# Mutations in a minibinder against a winged helix DNA-binding protein

The target is a winged helix DNA-binding protein from the Terrabacteria group.

Target sequence: MAHKMAHKNVTEEARTFGALLRLPYQKLQQQVYTQLAANGFEDIRPAHSNVFRYILPAGSRVTELAERAEMTKQSMAYLVNYLEEHGYVTQMADPLDGRAKLVQLTPRGVAVQQTALEFSQQVEDQLARHIGKQHMKQLRSLLELVVDNLDRLE

Starting binder sequence: GREKKREILRRLQAYQQEVLDLVFGGEAGDEEKLNKVKDKMLALAKEVPPDEREARLRFALVLYEKVREKPDDLEGIQDLMKAYNAYFAAQR

All structures and effects described here are computed predictions, and none has been measured in a laboratory.

## Helix 3 and the target surface around Pro95

Candidate 1 carries p.Leu61Val and p.Val62Arg and is predicted to weaken binding greatly. In the starting binder, both helix 3 residues rest against target Pro95, and Val62 also meets target Ala58. The mutant cannot be placed reliably on the target. A shorter side chain at 61 and a long, charged one at 62 could each spoil this nonpolar fit. The starting design remains the baseline.

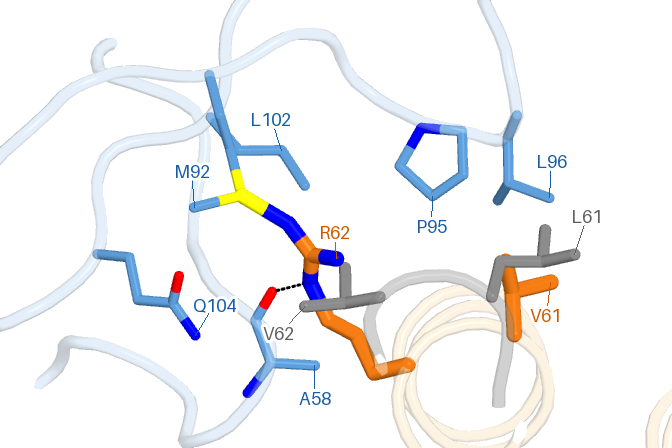
Binder mutations p.Leu61Val and p.Val62Arg, with old side chains in gray, new ones in orange and target residues, including Ala58, Met92 and Pro95, in blue. The close-ups each come from a single predicted structure, whose polar contacts are dashed; a bond that most other predictions lack is treated as absent in the text.

Candidate 2 combines p.Tyr64Ile with p.Glu65Gln, and the predicted effect is positive. Binder position 64, in helix 3, has no consistent target contact as either tyrosine or isoleucine. Its neighbor loses a negative charge and, as Gln65, begins to graze target Met92. So faint a contact hardly explains the gain. Both mutations enter the baseline.

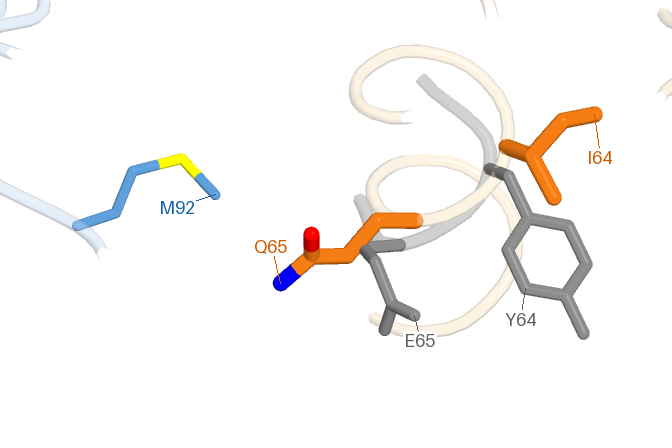
Binder mutations p.Tyr64Ile and p.Glu65Gln, with target Met92.

In candidate 3, p.Phe59Leu and p.Leu61Glu are strongly disfavored by the calculation. Binder Phe59 only brushes target Ala58 in the baseline, whereas Leu61 lies against target Pro95. No dependable binding mode emerges for the mutant. Pressing a carboxylate against a proline ring would cost it favorable contact with water, a plausible penalty, although the loss of phenylalanine may also matter.

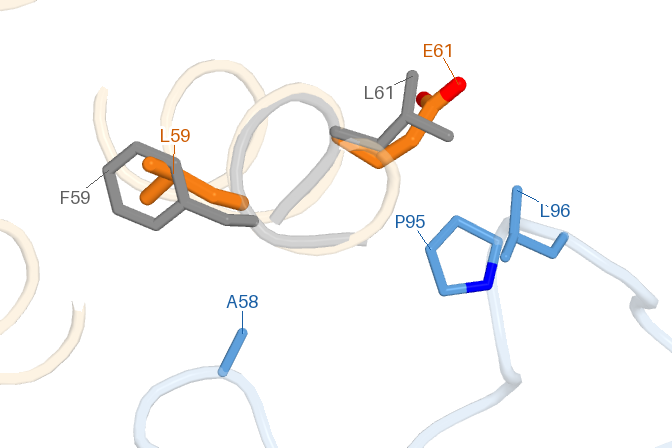
Binder mutations p.Phe59Leu and p.Leu61Glu, overlaid on the baseline pose beside target Ala58, Pro95 and Leu96.

## Charged and nonpolar contacts of helices 3 and 4

Candidate 4, with p.Arg58Lys and p.Tyr84Leu, is predicted to destabilize the complex severely. Binder Arg58, in helix 3, forms salt bridges with target Glu64 and Asp94 and lies against target Leu96 and Leu102, despite the nearby positive charge of target Arg61. Binder Tyr84, in helix 4, just skims target Pro57. The mutant's placement is uncertain. Lysine keeps the charge but may lack the reach and branched hydrogen bonding needed to link these acids, though its effect is not isolated here.

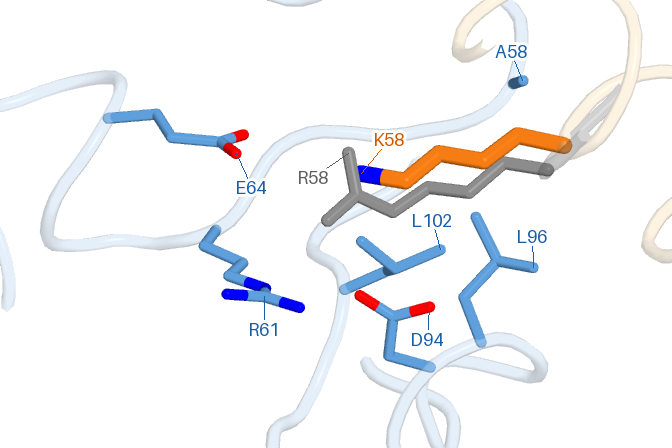
Binder mutation p.Arg58Lys among target Arg61, Glu64, Asp94, Leu96 and Leu102.

The pairing of p.Glu54Met and p.Ala83Val in candidate 5 is predicted to be damaging. Binder Glu54, in helix 3, touches target Leu96 and sits near the like charge of target Glu64, while binder Ala83, in helix 4, meets target Pro57. Methionine should remove that repulsion, yet the model finds no convincing arrangement. One possibility is that branched valine crowds a spot suited to alanine.

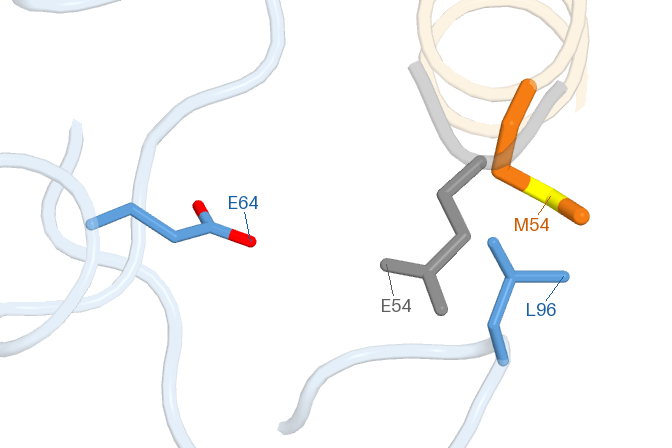
Binder mutation p.Glu54Met beside target Glu64 and Leu96.

Candidate 6 introduces p.Leu61Glu and p.Tyr87Leu, with a strongly negative predicted effect. In the baseline, binder Tyr87 extends from helix 4 to cover target Leu56 and Pro57, and binder Leu61 covers target Pro95. The mutant has no trustworthy docked position. Removing an aromatic face from one patch while adding charge to the other may undermine both.

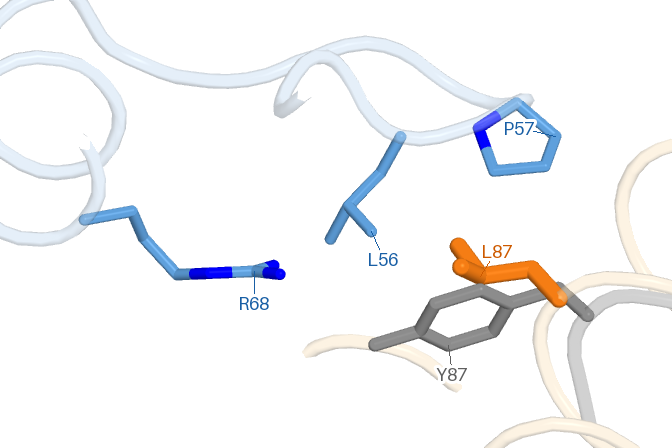
Binder mutation p.Tyr87Leu, superimposed on the baseline pose near target Leu56, Pro57 and Arg68.

For candidate 7, p.Leu61Lys and p.Ala83Val are predicted to weaken binding sharply. The original leucine and alanine contact target Pro95 and Pro57, respectively, and the contacts of their replacements cannot be assigned with confidence. Positive charge at binder position 61 appears no more suitable than negative charge, but the valine, also present in candidate 5, may share the blame.

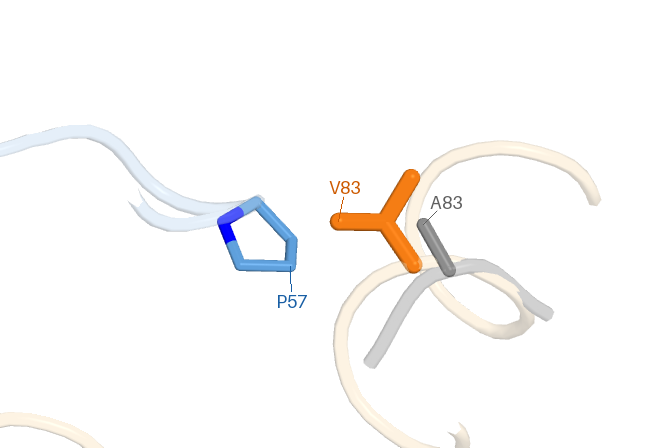
Binder mutation p.Ala83Val, overlaid on the baseline pose next to target Pro57.

Candidate 8 brings together p.Glu54Asp and p.Leu80Lys and is disfavored by the calculation. Aspartate keeps the negative charge at binder position 54 while shortening the chain that reaches target Leu96. Lysine puts a charge in helix 4 where binder Leu80 leans on target Pro57. Either could erode nonpolar packing, but the modelled complex is too uncertain to show how.

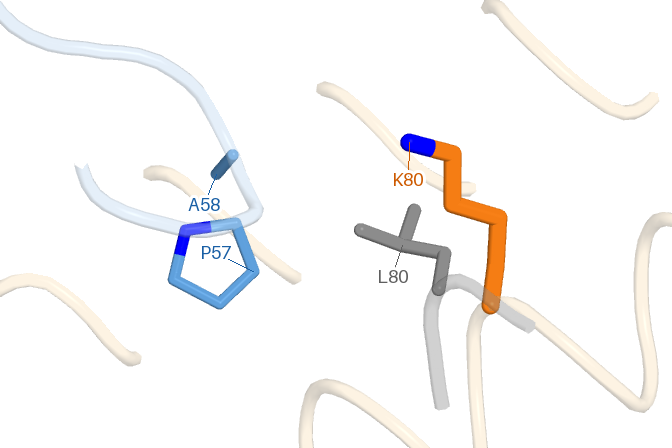
Binder mutation p.Leu80Lys with target Pro57 and Ala58.

In candidate 9, p.Leu61Tyr and p.Ile64Leu are predicted to be tolerated, with essentially no change. Binder Tyr61 retains the contact with target Pro95 and also reaches target Leu96, while binder position 64 still has no stable partner on the target. This suggests that position 61 accepts a large, uncharged side chain, whether aliphatic or aromatic. The added contact brings no evident benefit, and neither mutation is kept.

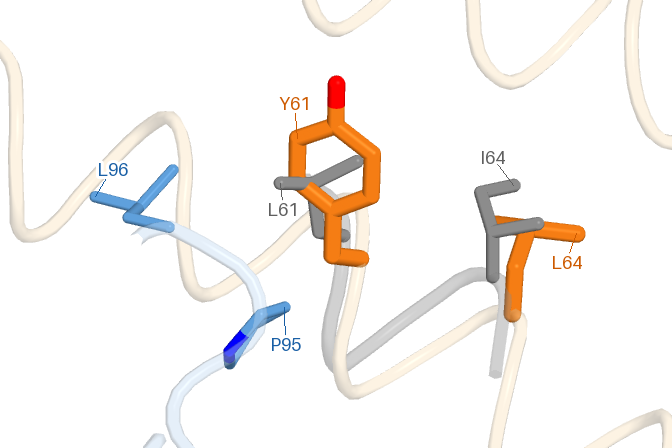
Binder mutations p.Leu61Tyr and p.Ile64Leu, with target Pro95 and Leu96.

Candidate 10, bearing p.Arg58Glu and p.Leu80Ala, is predicted to be highly damaging. Glutamate would face target Glu64 and Asp94 with a like charge where arginine forms salt bridges, and alanine removes most of the binder side chain that meets target Pro57. No reliable complex is obtained, so repulsion and lost packing remain inferences.

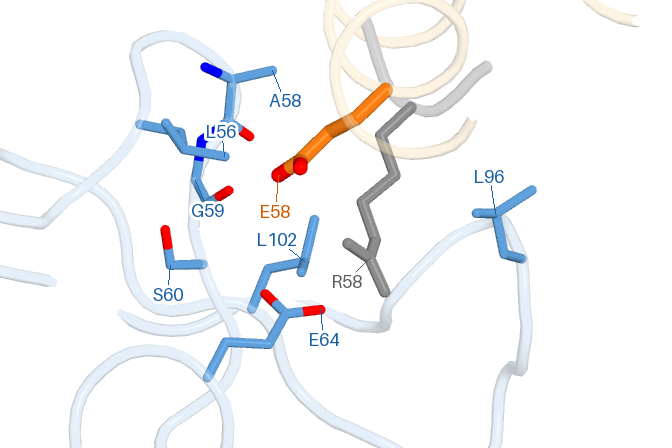
Binder mutation p.Arg58Glu, superimposed on the baseline pose near target Glu64, Leu96 and Leu102.

With p.Glu54Lys and p.Tyr87Trp, candidate 11 is predicted to strengthen binding. Binder Lys54 preserves the contact with target Leu96 and ends the like-charge pairing with target Glu64. Binder Trp87 covers target Leu56 and Pro57, as tyrosine does, but with a larger ring system. Better charge matching, broader packing or both could account for the gain. The pair is carried forward into the baseline.

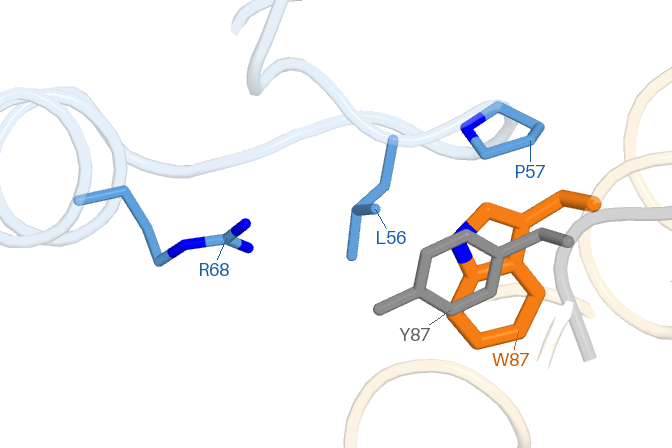
Binder mutation p.Tyr87Trp beside target Leu56, Pro57 and Arg68.

## The binder's framework and its contacts with the target loops

Candidate 12 adds p.Phe24Lys and p.Arg56Tyr, a combination predicted to be advantageous. Neither binder position 24 in helix 1 nor position 56 in helix 3 makes lasting contact with the target, before or after mutation. The contacts therefore do not explain the result, although an indirect effect on the binder's fold is possible. This candidate becomes the baseline.

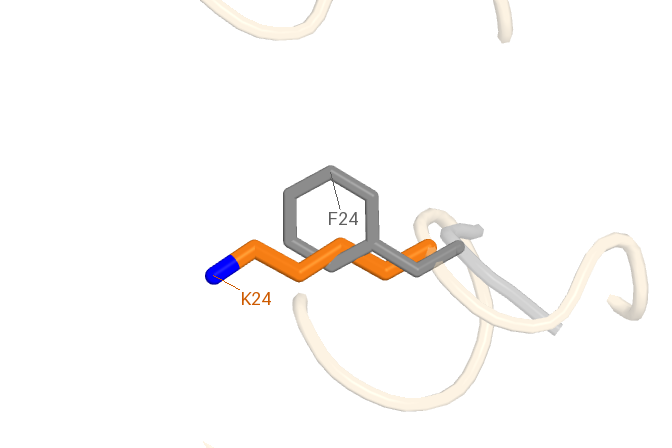
Binder mutation p.Phe24Lys, with no target residue near enough to be drawn.

Candidate 13 contains p.Leu61Arg and p.Leu80Glu and is predicted to destabilize the complex greatly. In the current baseline, binder Leu61 sits against target Pro95 and binder Leu80 against target Ala58. With both leucines replaced by charged residues, the model cannot settle on a placement. These nonpolar target side chains presumably offer little compensation for burying a charge.

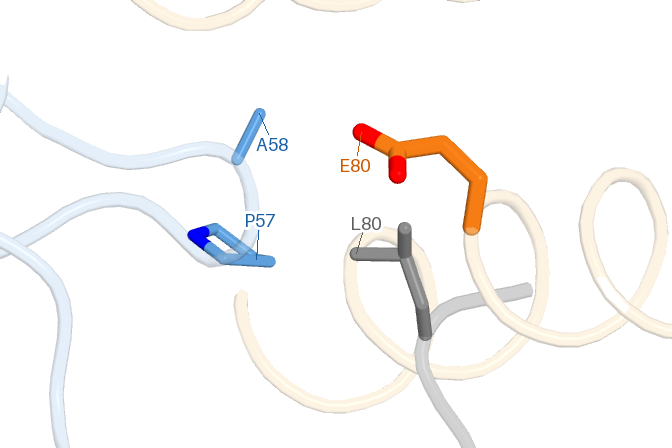
Binder mutation p.Leu80Glu with target Pro57 and Ala58.

For p.Gln13Met and p.Trp87Tyr in candidate 14, the predicted effect is neutral. Binder position 13, in helix 1, has no persistent target contact in either form, and the restored Tyr87 meets target Leu56 and Pro57 just as tryptophan does. Either aromatic residue thus seems adequate. This points toward Lys54 as the source of the gain in candidate 11, although the other sequence differences prevent a clean attribution. The baseline keeps Gln13 and Trp87.

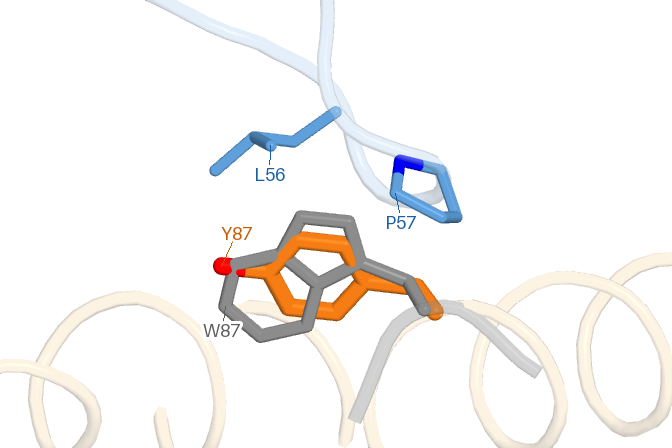
Binder mutation p.Trp87Tyr next to target Leu56 and Pro57.

Candidate 15 pairs p.Arg58Leu with p.Leu80Ser and is predicted to weaken binding. Binder Leu58 maintains contact with target Leu96 and Leu102 and adds Pro95, but the salt bridges to target Glu64 and Asp94 disappear. Binder Ser80 loses the leucine's hold on target Ala58. Elsewhere, binder Leu61 gains contact with target Leu96 and binder Tyr84 with target Pro57, while binder Lys54 now lies near the like charge of target Arg61. The new packing apparently does not offset the losses, and the baseline stands.

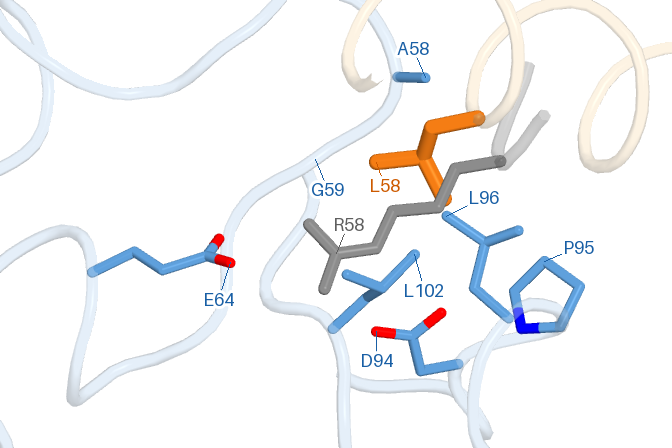
Binder mutation p.Arg58Leu among target Glu64, Asp94, Pro95, Leu96 and Leu102.

## The interface as a whole

The best design overall is candidate 12, which carries p.Phe24Lys, p.Glu54Lys, p.Arg56Tyr, p.Tyr64Ile, p.Glu65Gln and p.Tyr87Trp. The calculation favors it by a wide margin over the starting binder and models its interface with confidence.

Final binder sequence: GREKKREILRRLQAYQQEVLDLVKGGEAGDEEKLNKVKDKMLALAKEVPPDERKAYLRFALVLIQKVREKPDDLEGIQDLMKAYNAWFAAQR

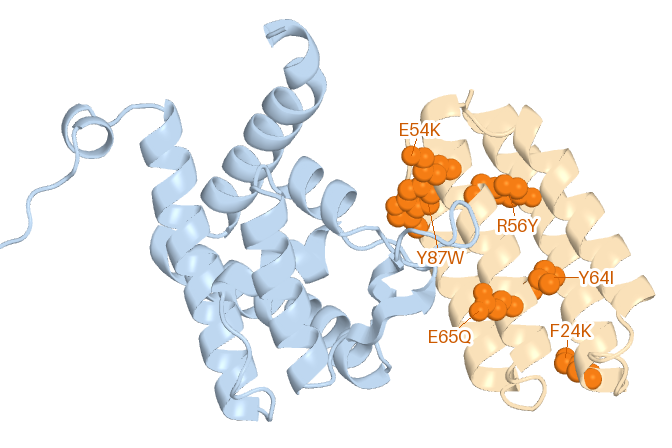
The whole final complex, with the target in pale blue, the binder in pale orange and side chains that differ from the start as orange spheres.

The predictions favor a binder that covers the target loops around Pro57 and Pro95 with nonpolar side chains and presents positive charge to the neighboring acids. On helix 3, arginine is preferred at position 58, where it bridges target Glu64 and Asp94 while lying against target Leu96 and Leu102. Lysine appears to suit binder position 54, which forms a salt bridge with target Glu64 in the final model. Binder position 61 favors leucine or tyrosine over target Pro95. Beside it, binder Leu57 meets target Leu96, and the compact binder Val62 fits against target Ala58, Met92 and Pro95.

On helix 4, the favored arrangement is leucine at 80 against target Ala58, a small alanine at 83 against target Pro57, and tyrosine or tryptophan at 87 over target Leu56 and Pro57. The binder's terminal Arg92 also forms a modelled salt bridge with target Asp148, though neither it nor Leu57 is tested by mutation.

The predictions argue against charge at binder positions 61, 62 and 80, smaller side chains at 61, 80 and 87, added bulk at 83, and replacement of Arg58, even by lysine. Because every candidate changes two residues together, these preferences for individual positions remain inferences.